# Nanobody recognition of an orphan bacterial protein

The site on this orphan bacterial protein posed a problem of mixed chemistry. Glycine, proline and aliphatic residues, which offered little side-chain hydrogen bonding, lay alongside acids, a lysine and a histidine. A binder had to cover the nonpolar surface without stranding polar groups away from water or a partner.

Target sequence: MQIKLPLAEEKKLTVLSRIEPGCLGPEGIKHVAAFCEFAQKQLSSLDSDFVHWQLSPRHDKNQAEMQYQLSNKTLSYQQAERYLALFDQSLDTFESHLHEQLAQLIDQYLGQ

Starting nanobody: EVQLVESGGGLVQAGGSLRLSCVASGIDISNNFLAWYRQPPGNERDWVATIGPSYSRYADSVKGRFTVSRDNAKNTLYLQMNSLEPEDTATYYCWDAAYQIWGQGTLVTVSS

Computed backbone of the complex, before any changes:
Amino acid sequence: MQIKLPLAEEKKLTVLSRIEPGCLGPEGIKHVAAFCEFAQKQLSSLDSDFVHWQLSPRHDKNQAEMQYQLSNKTLSYQQAERYLALFDQSLDTFESHLHEQLAQLIDQYLGQ
Amino acid sequence: EVQLVESGGGLVQAGGSLRLSCVASGIDISNNFLAWYRQPPGNERDWVATIGPSYSRYADSVKGRFTVSRDNAKNTLYLQMNSLEPEDTATYYCWDAAYQIWGQGTLVTVSS
């Protein structure tokens, strides 16, 4: 089955990645909002044919680090896996790649 | 009581290895960002490594020589230090991002 890319915006997978302030060190609370804006711009072209990235600070431990949405409805892990499979990706490899990118962006942001 | 207690510091020959431990009590460190910092004699506290739920980061000066890890069952953070150099001499501190608390430190001395 061939899927026409790029997808219409309402058909794209919204990937919400919540960023812990502490990943930026003891002063992270002061920087996390600005970091999220920076990282979102840097990620904007990654998988953009089918993904819409949203980065925001993690407000408390009850918020998941990763959340997937389609048409403003939260997907289960299994639903997100099935969506990504349409693009020949597993959830594990998708998240691992994102996490590698985030670690690099943290290094860039902090000048390390 | 909420506290972090480092141990495992000591005197070691250059080229040697040492494993530091940071035992947390009064808090659950699972899924927290945790970090190691070090303060060389007469110098400022420098970042060494950070471990989060999904990824780890290292200062350039220790990449490939040091490994940060966590044992959730023991509520303990570790720093494996290999190929030690005299420049690694410092008091090493652990830090928990969620509680923004520091340990008391453990001294590592690397002799030439």
């Amino acid at each position: 089955m061939q899927i026409k890319l790029p997808l219409a915006e309402e058909k794209k997978l919204t990937v919400l990645s919540r960023i812990e302030p502490g990943c930026l060190g003891p002063e992270g609370i002061k920087h996390v909002a600005a970091f999220c804006e920076f990282a979102q711009k840097q990620l904007s072209s990654l998988d953009s044919d089918f993904v819409h990235w949203q980065l925001s600070p993690r407000h408390d431990k009850n918020q998941a680090e990763m959340q997937y949405q389609l048409s403003n409805k939260t997907l289960s892990y299994q639903q997100a896996e099935r969506y990504l499979a349409l693009f020949d990706q597993s959830l594990d490899t998708f998240e691992s790649h994102l996490h590698e990118q985030l670690a690099q962006l943290i290094d860039q942001y902090l000048g390390q | 009581e909420v506290q972090l207690v480092e141990s495992g510091g000591g005197l070691v020959q250059a080229g040697g290895s040492l494993r530091l431990s940071c035992v947390a009590s009064g808090i659950d460190i699972s899924n927290n960002f945790l970090a190691w910092y070090r303060q060389p004699p007469g110098n400022e506290r420098d970042w060494v490594a950070t471990i989060g739920p999904s990824y780890s980061r290292y200062a350039d000066s220790v990449k490939g020589r040091f490994t940060v890890s966590r044992d959730n069952a023991k509520n303990t953070l570790y720093l494996q230090m290999n190929s030690l150099e005299p420049e690694d001499t410092a008091t090493y501190y652990c830090w928990d991002a969620a509680y923004q608390i520091w340990g008391q430190g453990t001294l590592v001395t690397v002799s030439s």

All structures and changes in binding described here came from computation, not from experiment. Residues were numbered sequentially along each chain rather than by an antibody convention. Each mutant was made from the working design, the best so far, and compared with it.

## Contacts from CDR3 and CDR2

The CDR3 substitution A97H was predicted to impair binding severely. The alanine had rested against target G22, and with histidine the nanobody could not be placed reliably. A methyl group so near the target backbone probably occupied a space too tight for a ring.

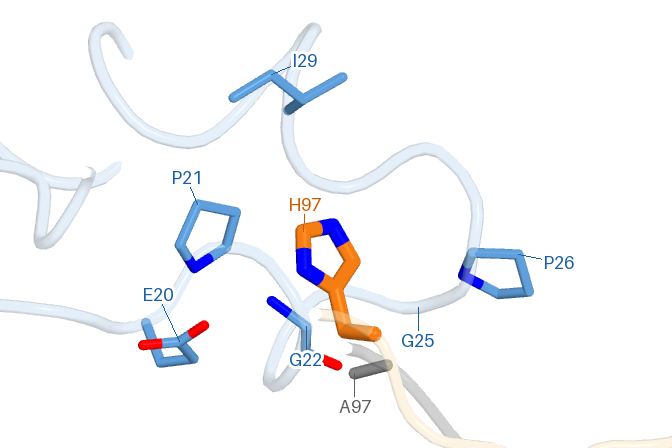
A97H near target G22, G25 and P26, with the old side chain gray, the new one orange and target residues blue. Here and below, any dashes link polar atoms that lie close in one sampled model; the text goes by what most predictions agree on, which may be fewer bonds.

With R57I in CDR2, predicted affinity was far lower. The arginine had lain across target A103 and I106, formed a salt bridge with D107, and hydrogen-bonded to Q112 and the C23 backbone. The mutant yielded no dependable complex, plausibly because isoleucine offered neither the reach nor the charged tip.

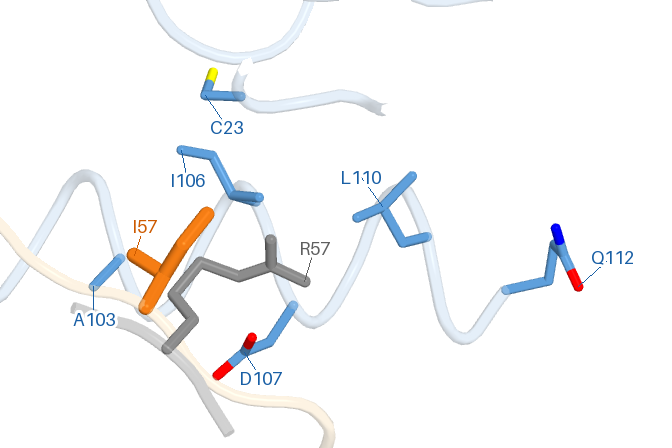
R57I among target C23, A103, I106, D107 and Q112.

The modelled interaction also became much weaker with N32D/Y55D. Binder N32 had hydrogen-bonded to target K61, while binder Y55 had covered target H99, A103 and I106. The new arrangement was uncertain. Putting a carboxylate on a largely nonpolar patch was a likely cost, although either substitution could have been responsible.

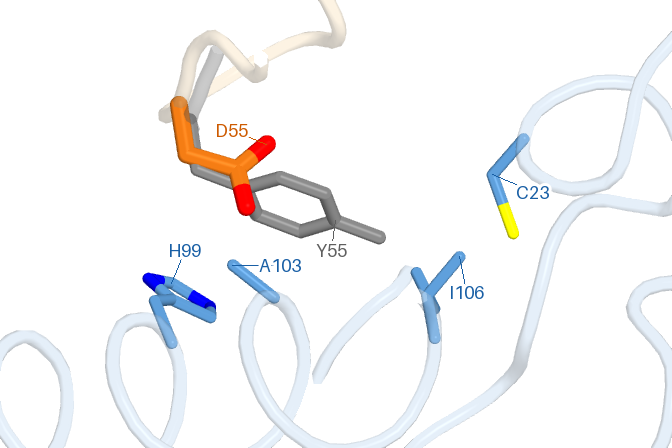
Y55D laid onto the earlier design's pose, beside target H99, A103 and I106.

S30L/Y55G gave far weaker predicted binding. Binder S30 had made no lasting contact, whereas glycine at 55 removed the whole ring from the target helix. That loss seemed the likelier cause, but the substitutions were not separated and no reliable bound structure emerged.

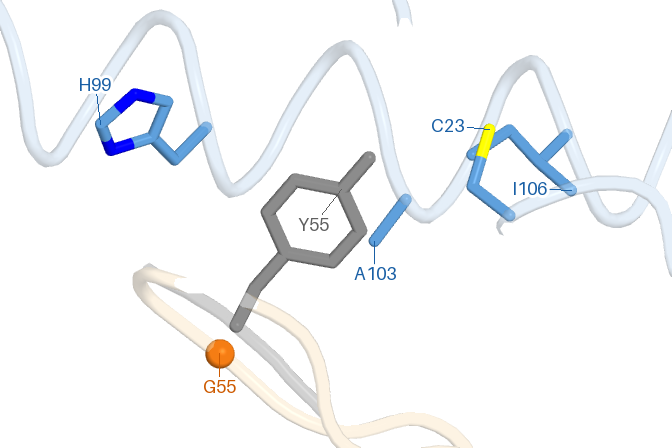
Y55G laid onto the earlier design's pose, with target C23, H99, A103 and I106.

## Around target K61 and the E20–P26 segment

N32L in CDR1 lowered predicted affinity sharply. Where asparagine had hydrogen-bonded to target K61, leucine only grazed the lysine. The side chains were similar in size, suggesting that the polar amide mattered here.

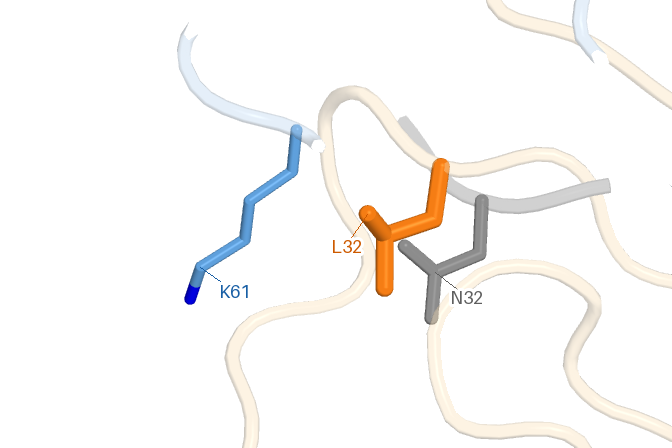
N32L beside target K61.

For F33P/S54V, predicted binding was much weaker. Binder F33 had packed against target E20 and C23, and binder S54 against target H99, but the mutant found no well-defined position. Proline removed an aromatic face and may have distorted the backbone, while valine's share remained unknown.

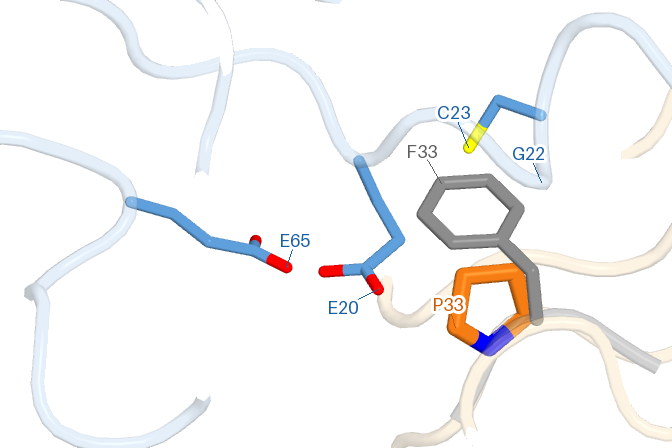
F33P with target E20, G22, C23 and E65.

The CDR3 mutant W95L was predicted to impair binding greatly. Tryptophan had spanned target G22, G25 and P26, where exposed backbone and a proline ring suited a flat aromatic partner. Leucine, which gave no trustworthy complex, presumably could not cover the same surface.

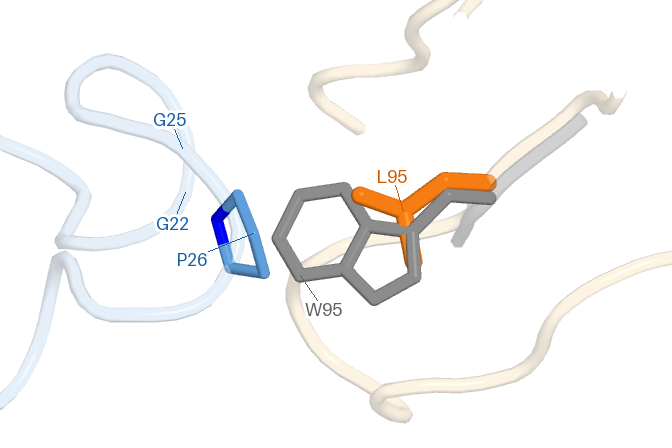
W95L facing target G22, G25 and P26.

W95Y likewise made the modelled interaction far weaker. The binding geometry was again unresolved even though an aromatic ring remained, which suggested that this surface needed the breadth or shape of the indole.

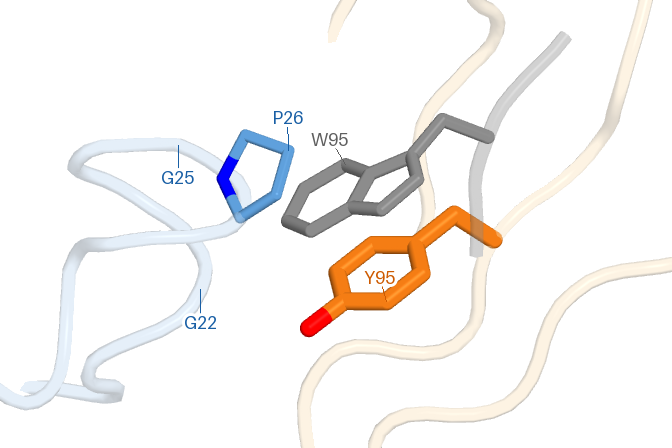
W95Y facing target G22, G25 and P26.

## Near target E65 and H99

Predicted affinity was lower with P53K in CDR2. Both proline and lysine merely brushed target E65, so the added charge gained no salt bridge. The contacts did not explain the decline, though proline may have helped shape the loop.

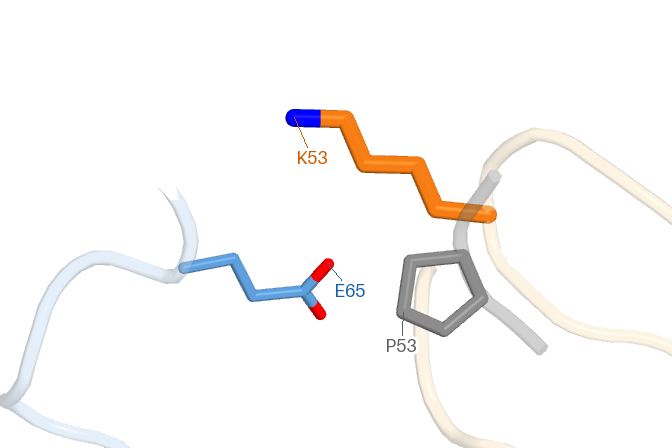
P53K beside target E65.

D28S/S54T weakened predicted binding. Threonine kept the packing against target H99 and added a hydrogen bond to it, while binder position 28 had no steady contact before or after. The cause was not evident from these contacts, and an extra hydrogen bond was clearly no guarantee of improvement.

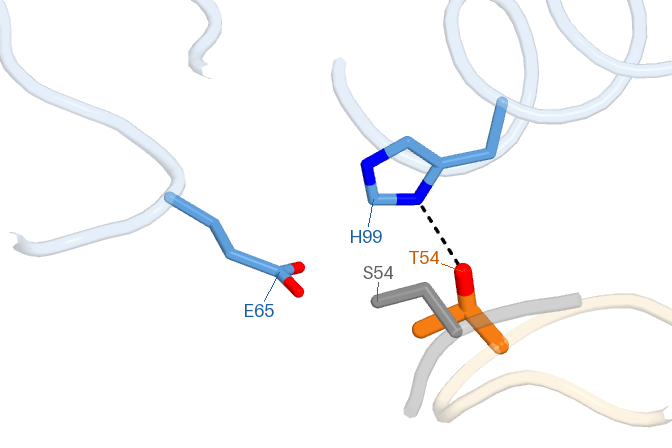
S54T with target E65 and H99.

F33R produced a large fall in predicted affinity. The phenyl ring had lain against target E20 and C23, and its replacement left the complex poorly defined. Despite the nearby glutamates, a flexible cation apparently could not stand in for that packing.

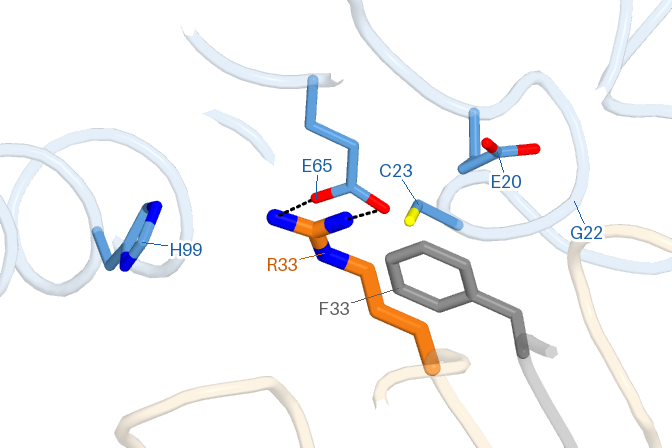
F33R near target E20, C23, E65 and H99.

## The K61 region and the H99–I106 helix face

N31D in CDR1 was predicted to improve binding, and this mutant replaced the starting sequence as the working design. Asparagine had made no persistent contact, whereas aspartate lightly touched target K61. Attraction between opposite charges, which can act without a close salt bridge, was a plausible explanation.

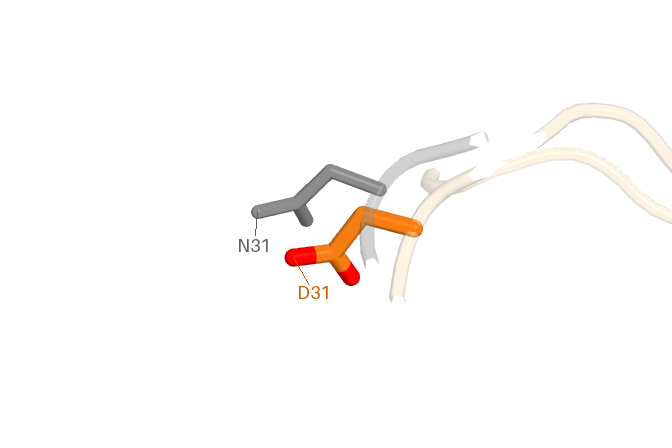
N31D, with no target residue close enough to be drawn.

Adding Y55F/A98D strengthened the modelled interaction, and both substitutions were carried forward. Phenylalanine retained the packing on target A103 and I106, though not on H99 in this model. Binder position 98, previously without a steady partner, formed a salt bridge with target K61 despite lying near the like-charged E20.

Elsewhere, binder D31 gained a backbone hydrogen bond to target K61, while binder N32 lost its bond to that lysine and binder R57 lost its bond to the target C23 backbone. Either the new ion pair or removal of the hydroxyl could have helped, since neither was tested alone.

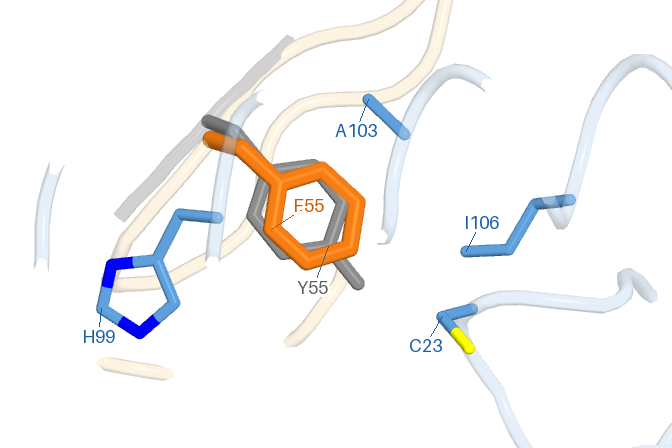
Y55F against target H99, A103 and I106.

Predicted binding became far weaker with N32W. Asparagine by now only skimmed target K61, and tryptophan packed against both E20 and K61. However, binder D31 lost its backbone hydrogen bond to the lysine. Bulk seemed to disturb this polar cluster, at a cost not repaid by binder D98 no longer lying close to target E20.

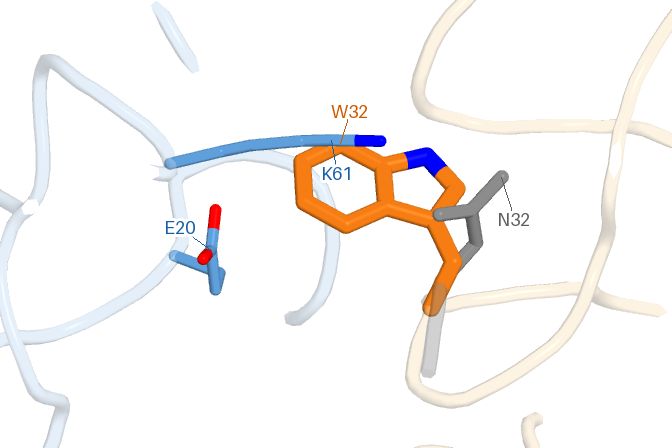
N32W with target E20 and K61.

F55H was predicted to impair binding heavily. Packing on target A103 and I106 gave way to glancing contact with H99 and A103. Binder N32, S54 and R57 gained hydrogen bonds, but D31 lost its own, and binder F33 and S54 lost packing on target G22 and H99, respectively. The smaller, more polar ring was probably a poor match for the hydrophobic patch.

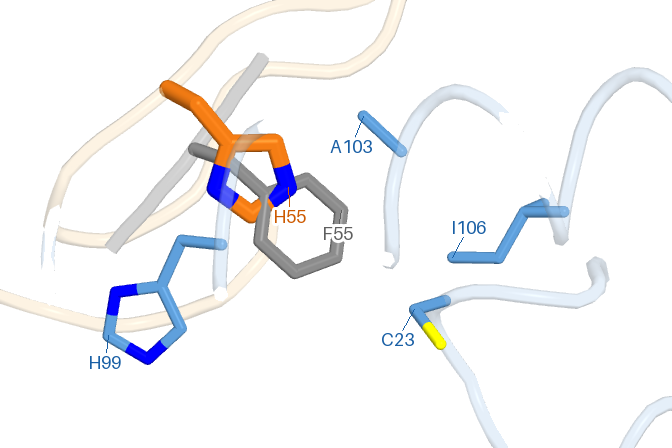
F55H near target C23, H99, A103 and I106.

The double mutant N32Q/P53K had much lower predicted affinity. Its new side chains, like the old, made only marginal contact with target K61 and E65. Binder A97 came away from target G22, although binder R57 regained its bond to the C23 backbone and binder D98 packed against the lysine. These shifts offered no clear explanation. P53K had been unfavorable alone, so glutamine could not be assigned the whole loss.

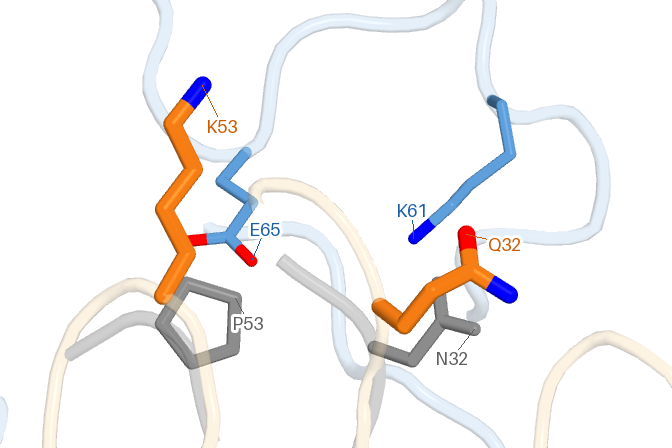
N32Q and P53K with target K61 and E65.

With S54H, predicted binding was stronger, and the substitution was kept. Serine in the working design had hydrogen-bonded to target E65 and packed against H99, and histidine did the same. The unchanged partners left the gain unexplained, although an imidazole might have filled the space better while still satisfying the glutamate.

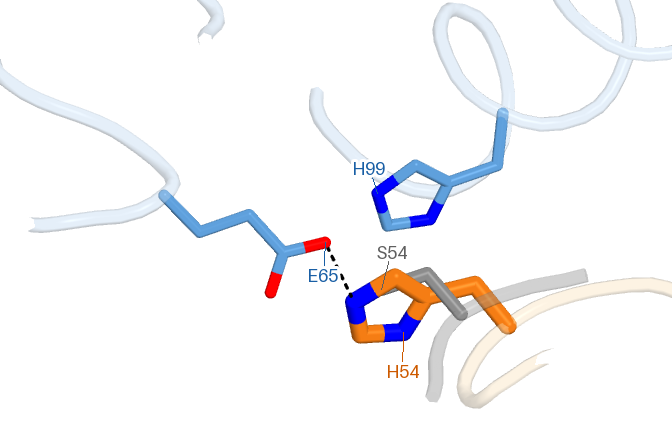
S54H with target E65 and H99.

## The assembled interface

The best design overall carried N31D/S54H/Y55F/A98D. Its predicted affinity was far higher than that of the starting nanobody, and its interface was modelled with confidence.

Final sequence: EVQLVESGGGLVQAGGSLRLSCVASGIDISDNFLAWYRQPPGNERDWVATIGPHFSRYADSVKGRFTVSRDNAKNTLYLQMNSLEPEDTATYYCWDADYQIWGQGTLVTVSS

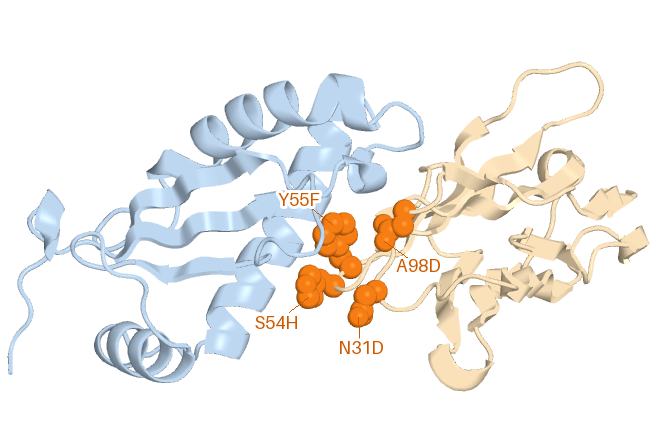
The final complex, with the target pale blue, the binder pale orange and side chains that differ from the start as orange spheres.

The predictions favored a binder with aromatic faces over the target's exposed backbone and nonpolar patches: W95 on target G25 and P26, F33 on E20, G22 and C23, and F55 on H99, A103 and I106. They also favored a small A97 against target G22, and the long, cationic R57, which crossed target A103 and I106 to pair with D107. In the binder's framework, Y37 and W102 met target P26 and W47 met target Q112, though none was varied.

Around this core, the preferred binder placed the acidic D31 and D98 near target K61 and H54 against target E65 and H99, while retaining N32 and P53. Support for D98 and for phenylalanine over tyrosine at 55 came only from their joint substitution. The predictions argued against replacing the core aromatics with much smaller, charged or more polar residues, enlarging position 97, shortening R57 to a nonpolar side chain, or making position 32 bulky or hydrophobic.